Interviewer: What is the target, and where does the binder sit?

Designer: It is a DUF6932 family protein from Burkholderiaceae, possibly just one domain. The site spans its N-terminal stretch, neighbouring helices and C-terminal end. Every structure and outcome here is a computed prediction, not a laboratory measurement.

Interviewer: The target sequence is: MVLPPYVGPTPTDPGSMSPFPASFSEYALAFGYSEPRISILRGLHTYRSELRAQGFAGFQWFDGSFSEQVELSRGRPPGDIDVVTFCYRPSHLLDNGAFRAWAVANQSLLHPKELKSRLKCEAFFIDMHKPPHILVNDVRYWTGLFSHQRNTSLWKGMVQVPLQSDDDDAVALLG

The starting 75-residue minibinder is: MIEEFEKKSKEEQKKILLEILDKLYDIKRAKMKEIKKLMKEKGRNNPELIEMRQNVQDDLRIIFFSKIEVRFMLQ

Here is the predicted structure of the unmutated complex.
């Protein structure tokens, strides 16, 4: 089972389209129904906390096999979660030189394969302060990639969660 | 009571249903907190508490998808 790409009678109503907003607790408690999933959600909680500790605000889109019932369709649990984080820079990183220096020093927060290995999050960072036309291309790319099932190209929905949410309360209730 | 609900506008119906689902979410979240407390007291491997937790987990998942349906289906 996958999230629908939209609900209601027509795909043209923007208010009926994915991404669907949720709090971290709503998402985590809905999808944290097995020990492998709980482990991934703990890694996601850590990643979100590390981004907030750097002063970032923003929101995330979640997708991949984690947002599907792959236990039923594939006979195995998800191994990770696919995450795109749209980050607003803190004031001390508004200068592009400062941001570039920060990025060089903090590759452990930006490299998807390293984050996947360490935290079970294949996580992609989107800087909301990049030029608007580049940001539009990123949004187009990730919307396209996250709105389809990998093997079927069928449309699916995704969830949006604020980076600032009820994370600690949610994690206390997992597993 | 169903006839009174059916006479309301779509926006009023949506608001009522979402309020009910939010209250149900709060009830189930509080139940999960109680189960977690019992697991600390009686052991996290207690099979009855594991089953209770799973049932509440299933309810929370259903509420999540129901809110999506209500938020957008009644427009």
């Amino acid at each position: 089972m996958v999230l629908p790409p939209y609900v209601g009678p027509t795909p043209t109503d923007p208010g009926s389209m994915s991404p669907f907003p949720a709090s971290f607790s709503e998402y985590a408690l809905a999808f944290g129904y097995s020990e492998p999933r709980i482990s991934i959600l703990r890694g996601l909680h850590t990643y979100r906390s590390e981004l907030r500790a750097q002063g970032f605000a923003g929101f995330q889109w979640f997708d991949g096999s984690f947002s599907e019932q792959v236990e039923l369709s594939r006979g195995r649990p998800p191994g990770d979660i696919d995450v795109v984080t749209f980050c607003y820079r803190p004031s001390h990183l508004l200068d592009n030189g400062a941001f570039r220096a920060w990025a060089v020093a903090n590759q452990s927060l930006l490299h998807p394969k390293e984050l996947k290995s360490r935290l079970k999050c294949e996580a992609f960072f989107i800087d909301m302060h990049k030029p608007p036309h580049i940001l539009v291309n990123d949004v187009r790319y990730w919307t396209g990639l996250f709105s389809h099932q990998r093997n079927t190209s069928l449309w699916k929905g995704m969830v949006q969660v604020p980076l600032q949410s009820d994370d600690d309360d949610a994690v206390a209730l997992l597993g | 009571m169903i006839e009174e609900f059916e006479k309301k506008s779509k926006e009023e119906q949506k608001k009522i249903l979402l309020e009910i689902l939010d209250k149900l979410y709060d009830i189930k979240r509080a139940k999960m907190k109680e189960i977690k407390k019992l697991m600390k007291e009686k052991g996290r491997n207690n099979p009855e508490l594991i089953e209770m937790r799973q049932n509440v987990q299933d309810d929370l998942r259903i509420i999540f998808f129901s809110k999506i349906e209500v938020r957008f289906m009644l427009q």

Do the binder swaps M32K and Q57A give a tighter hold?

Designer: Seemingly yes, by prediction, and both carry forward. In the binder's second helix, M32 lies against target L173, whereas K32 hydrogen-bonds to the backbone of target L173 and G175. Lysine plausibly suits that exposed chain end. In the third helix, A57 gives up a hydrogen bond to target L29 but still touches target Y33.

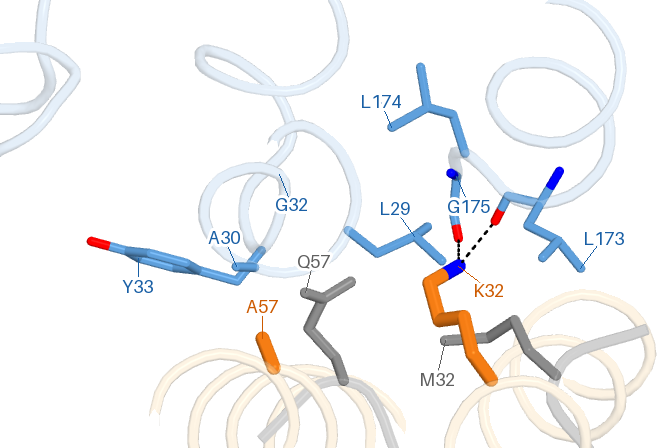
Q57A and M32K near target Y33, L173 and G175, with old side chains gray, new ones orange and target residues blue. Throughout, dashed lines are the polar contacts of just the one model drawn; the description keeps to bonds found in a majority of the models.

Interviewer: Do A57V and I68L bind more tightly than the best design so far?

Designer: No, predicted binding is weaker. These third-helix positions still meet target Y33 and F20 respectively. Binder R44 loses its salt bridge to target E35, but the cause is unclear.

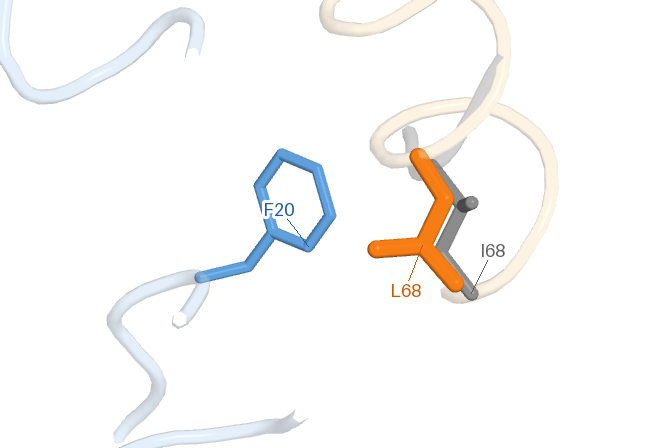
I68L beside target F20, with the old binder overlaid on the new pose.

Interviewer: Could K36N and L60F cost some grip?

Designer: No, the modelled grip tightens, so both stay. Second-helix K36 sits near target R42, another positive charge. N36 removes that likely repulsion and hydrogen-bonds to the target's L173 backbone. Third-helix F60 extends leucine's contact with target L29 to A30. Either swap could be responsible.

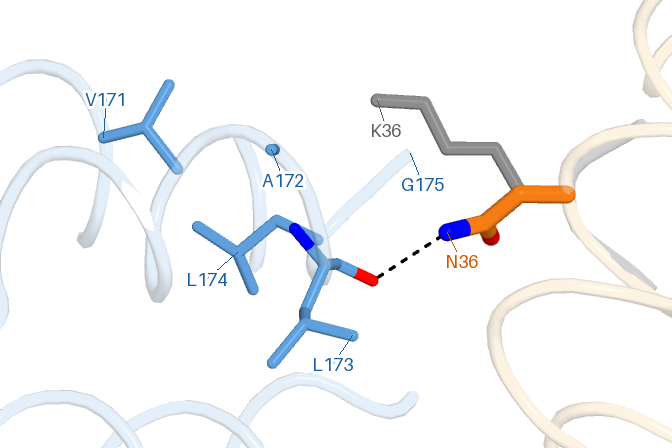
K36N beside target A172 through G175.

Interviewer: Do R29M and R71L tend to improve or spoil binding?

Designer: They are predicted to spoil it. Second-helix M29 keeps target L173 and adds L29, while third-helix L71 loses arginine's faint touch on target P21. Binder Y25 also loses its hydrogen bond to target S25, which may outweigh the added nonpolar contact.

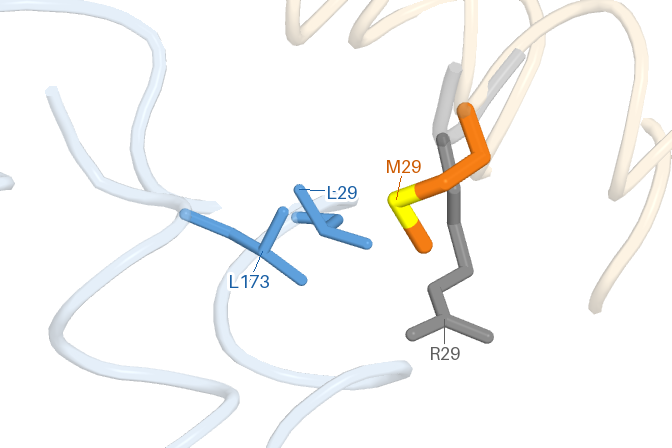
R29M beside target L29 and L173.

Interviewer: How would you categorise R53Q, R61Q, E69S and Q75M?

Designer: As affinity-reducing, in the prediction. In the third helix, Q53 loses arginine's salt bridge to target E35. Q61 keeps a hydrogen bond to target A30 and adds one to target Q69, but leaves the target's F31 and Y33 rings. Glutamine probably lacks the charge and reach needed. Binder positions 69 and 75 contribute little either way.

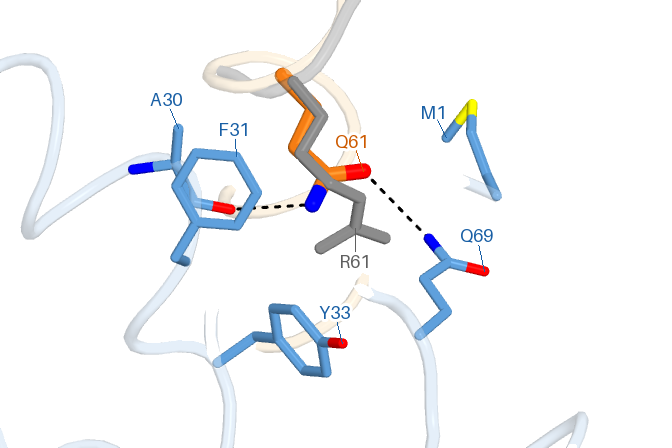
R61Q among target A30, F31, Y33 and Q69.

Interviewer: Do R29Q, R53Y, F60L and F72K compromise binding?

Designer: Yes, severely: the prediction cannot place the binder reliably. The original side chains meet target L173, E35, L29 and F20, respectively. Disturbing both contact helices at once may be too much, but no single swap can be blamed.

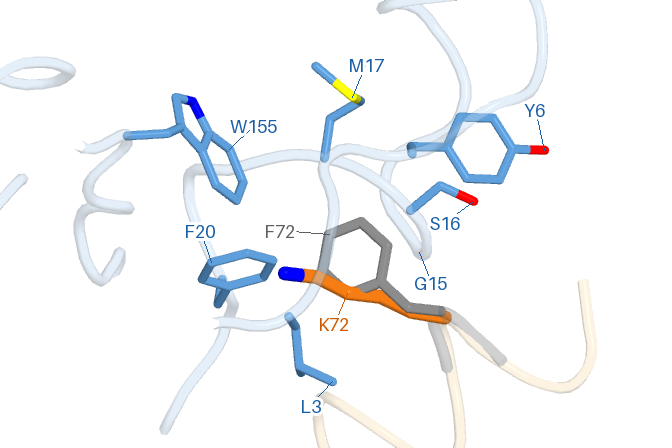
F72K overlaid on the earlier pose near target S16 and F20.

Interviewer: Do K33R and F72V hold the target more tightly?

Designer: Seemingly not; the computed grip stays similar, so neither is kept. Second-helix R33 rests against target L173 as lysine does. Late in the third helix, V72 keeps target S16 but loses F20, suggesting the ring is dispensable.

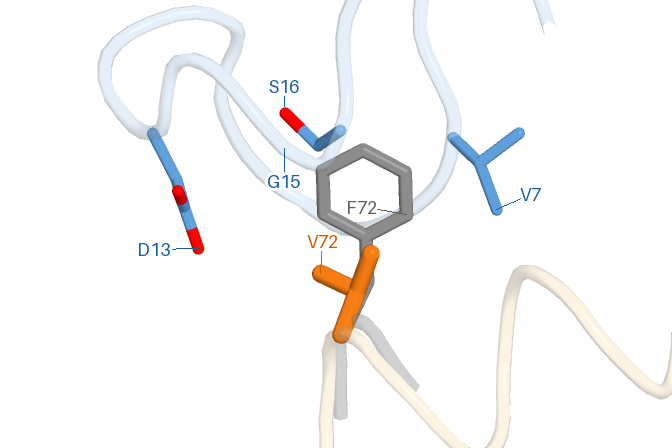
F72V near target V7 and S16, with the old binder overlaid on the new pose.

Interviewer: Do R44K, K67A, I68M and Q75G beat the best design so far?

Designer: No, binding is predicted to weaken. In the binder's loop, K44 preserves the salt bridge to target E35. Third-helix A67 loses its bridge to target E26, M68 moves from target F20 to P21, and terminal G75 makes no lasting contact. Thinner coverage may explain it.

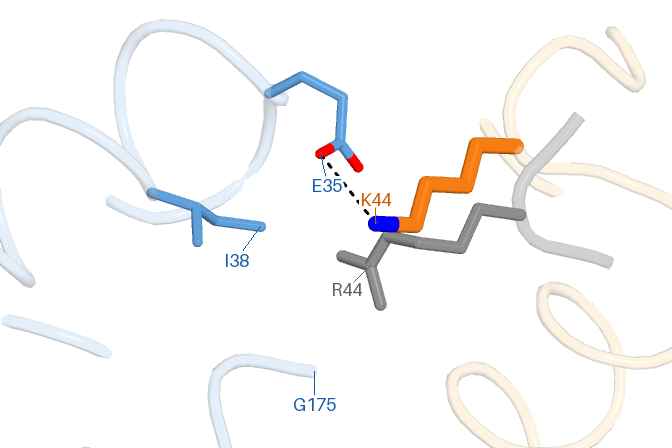
R44K near target E35, I38 and G175.

Interviewer: Could F72Y and Q75N loosen the grip?

Designer: No, the predicted grip stays as before, and neither carries forward. Y72 trades target F20 for V7 and G8 while keeping S16, and N75 loses only glancing contacts. This end of the binder seems tolerant.

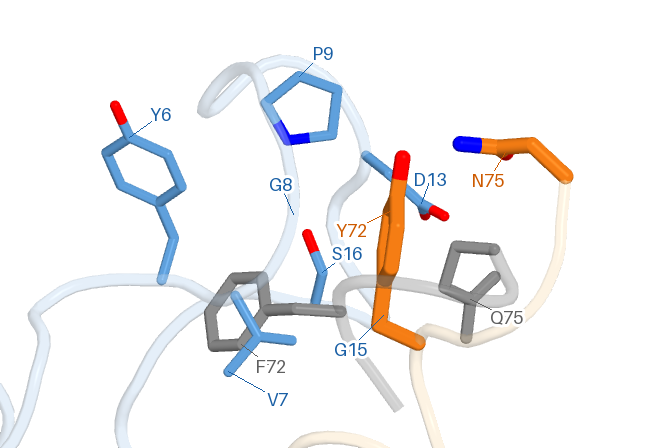
F72Y and Q75N near target V7, G8 and S16.

Interviewer: Do D26K, K67L, E69A and F72A help or harm binding?

Designer: They are predicted to help, and all are kept. L67 lies against target E26 in place of a salt bridge. A69 grazes target V7, and A72 trades target S16 and F20 for V7. Binder F64 gains target E26, Y27 and A30, so smaller neighbours may let the third helix settle closer. Second-helix K26 makes no lasting contact, though removing two acids could suit this acidic site.

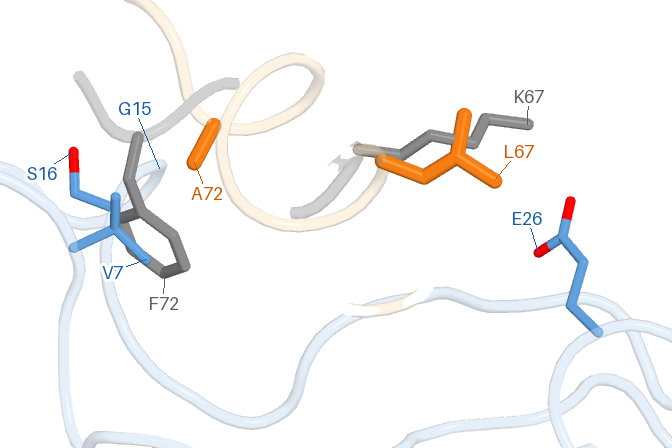
F72A and K67L near target V7, S16 and E26, with the old binder overlaid on the new pose.

Interviewer: Which category fits R53Q with A69V?

Designer: Affinity-reducing, as modelled. V69 sits more firmly against target V7, but Q53 forfeits the salt bridge to target E35 and most contact with S34 and I38. Both rounds containing R53Q fare worse, which suggests the arginine matters.

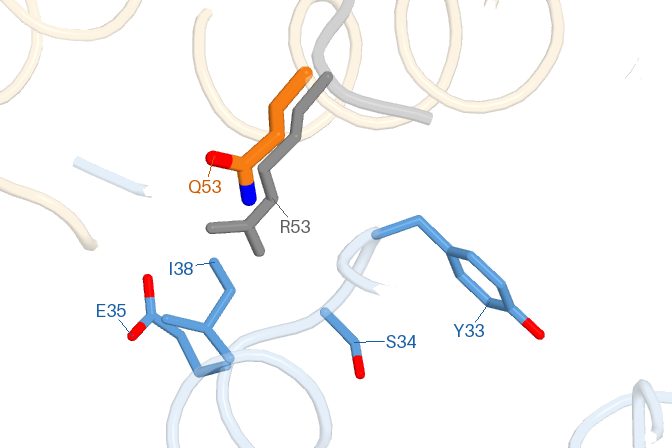
R53Q near target Y33, S34, E35 and I38.

Interviewer: Do Y25D and R61N compromise binding?

Designer: Yes, predicted binding falls sharply, with no trustworthy pose. Second-helix Y25 hydrogen-bonds to target S25 and E26 and covers L29, while R61 engages target A30 and Y33. Both replacements are shorter, and aspartate would put negative charge near target E26.

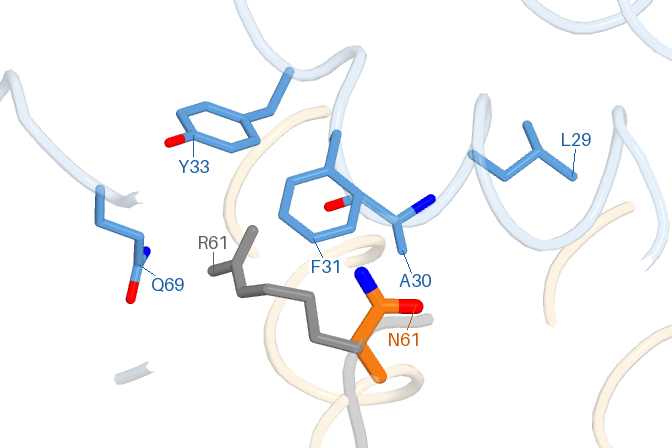
R61N overlaid on the earlier pose near target A30 and Y33.

Interviewer: Do Y25S, R53N, Q54V and F65G give a tighter hold?

Designer: Seemingly not; the modelled grip loosens drastically and placement becomes uncertain. Besides Y25's ring and R53's charge, the swaps remove third-helix side chains that meet target Y33, from Q54, and target M1 and L3, from F65. Glycine may also destabilise the helix.

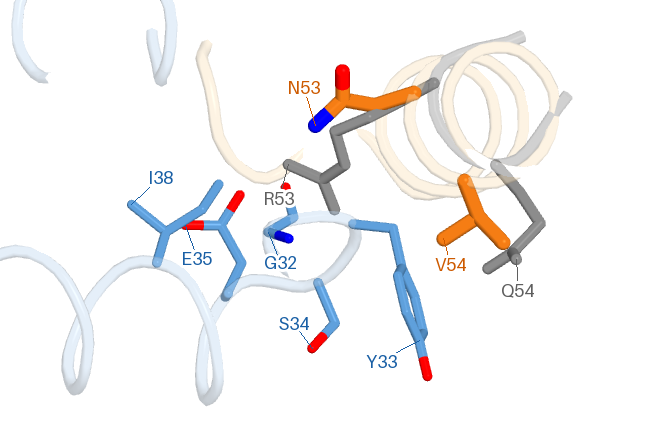
R53N and Q54V overlaid on the earlier pose near target Y33 and E35.

Interviewer: Do F60L and A69L bind more tightly than the best design so far?

Designer: No, predicted binding is essentially unchanged, so neither stays. L60 covers target L29 as phenylalanine does, and L69 reaches target P4. Binder Y25 loses its hydrogen bonds while binder F65 gains target F31, so the changes may cancel.

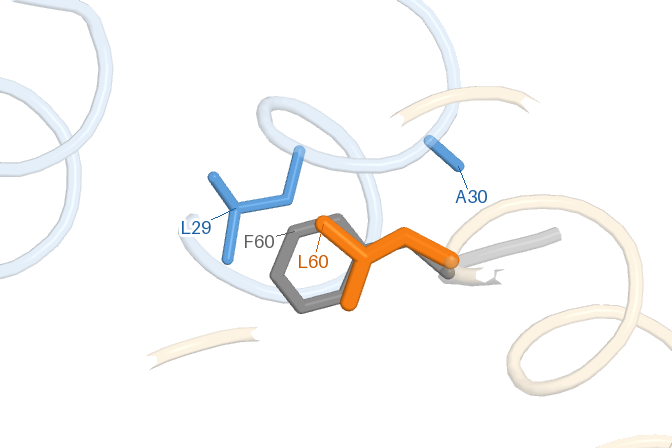
F60L beside target L29 and A30.

Interviewer: Could F65M and R71Q cost some grip?

Designer: Yes, a great deal, with no dependable pose predicted. F65's ring lies against target M1 and L3, and R71 by now forms a salt bridge with target E26. Flexible methionine and neutral glutamine may be poor substitutes, though their effects cannot be separated.

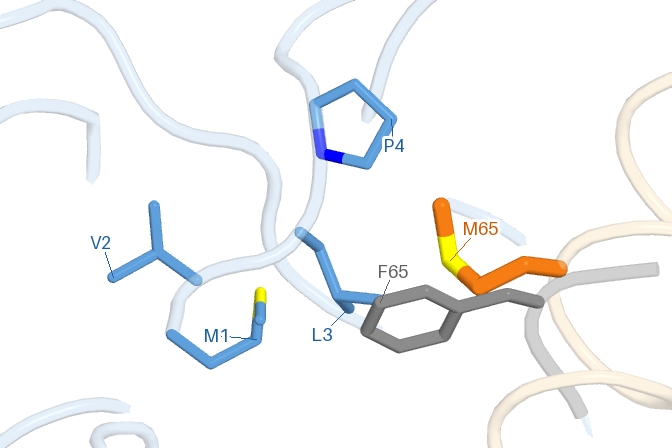
F65M near target M1 through P4.

Interviewer: Do K32A, A57V, F64M and L74K improve or spoil binding?

Designer: They are expected to spoil it. A32 cannot hydrogen-bond to the target's C-terminal backbone. F64 nestles among target A22, E26, Y27, A30, F31 and V159, whereas M64 keeps only A30 and F31. New contacts, V57 with target A30 and tail residue K74 with target D13, apparently don't compensate.

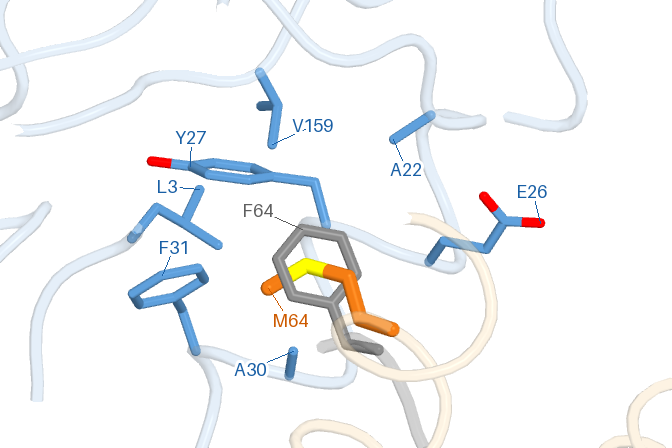
F64M among target Y27, A30, F31 and V159.

Interviewer: How would you categorise Q54M, R71P, A72N and L74F?

Designer: As strongly affinity-reducing in the prediction, which finds no convincing arrangement. Originally Q54 meets target Y33, A72 meets target V7, and L74 has no steady partner. Proline removes R71's salt bridge to target E26 and probably distorts the helix, making it a plausible culprit.

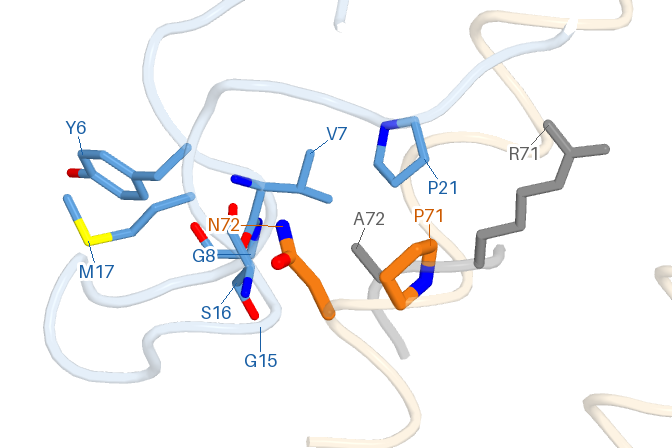
A72N and R71P overlaid on the earlier pose near target V7 and P21.

Interviewer: Do R29S and F60W compromise binding?

Designer: No, they match the best design so far in predicted binding, and are not kept. S29 only brushes target L29 and L173, which arginine covers. The larger W60 spreads from target L29 to E26 and A30 and hydrogen-bonds to E26's backbone, perhaps offsetting that loss.

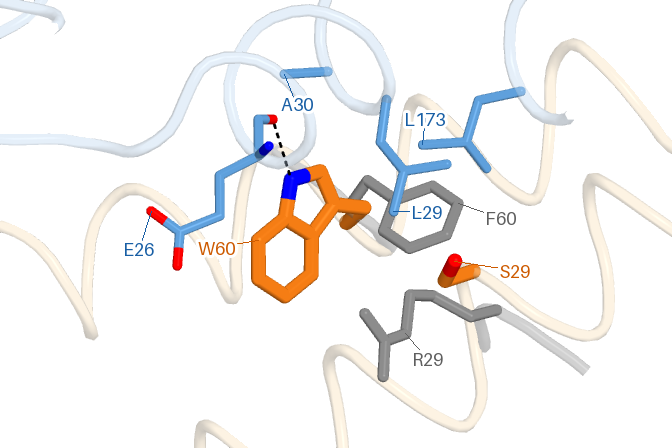
F60W and R29S near target E26, L29, A30 and L173.

Interviewer: Which design comes out best overall?

Designer: The one from round ten, predicted to bind far better than the start, with a confidently modelled interface. It carries D26K, M32K, K36N, Q57A, L60F, K67L, E69A and F72A.

Its sequence is: MIEEFEKKSKEEQKKILLEILDKLYKIKRAKKKEINKLMKEKGRNNPELIEMRQNVADDFRIIFFSLIAVRAMLQ

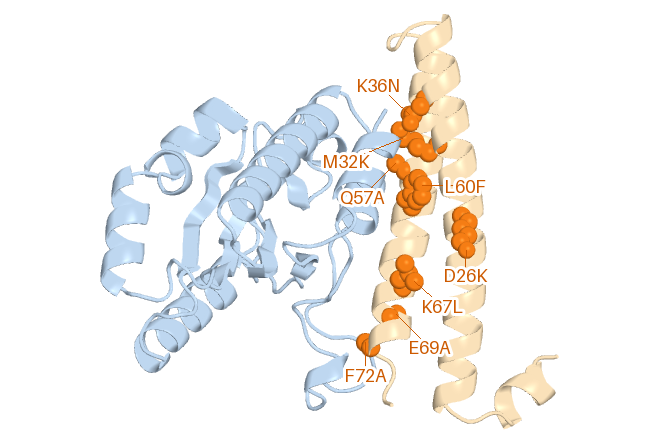
The final complex, with the target pale blue, the binder pale orange and changed side chains as orange spheres.

Interviewer: What does this target want from a binder?

Designer: The predictions favor an aromatic core on the binder: F64 against the target's Y27 and F31 patch, F65 against its N-terminus, and Y25 beside its S25 and E26. They favor arginines at binder 53 and 71 facing target E35 and E26, with R61 reaching target A30 and Y33. Binder K32 and N36 supply hydrogen bonds to the target's C-terminal backbone.

Binder position 60 accepts several large hydrophobic side chains, 57 seems to prefer alanine to valine, and 72 needs no ring. The predictions argue against shrinking the core aromatics, neutralising those arginines, placing like charges together, or putting glycine or proline in the third helix. Because every round combines swaps, each single-position preference remains an inference.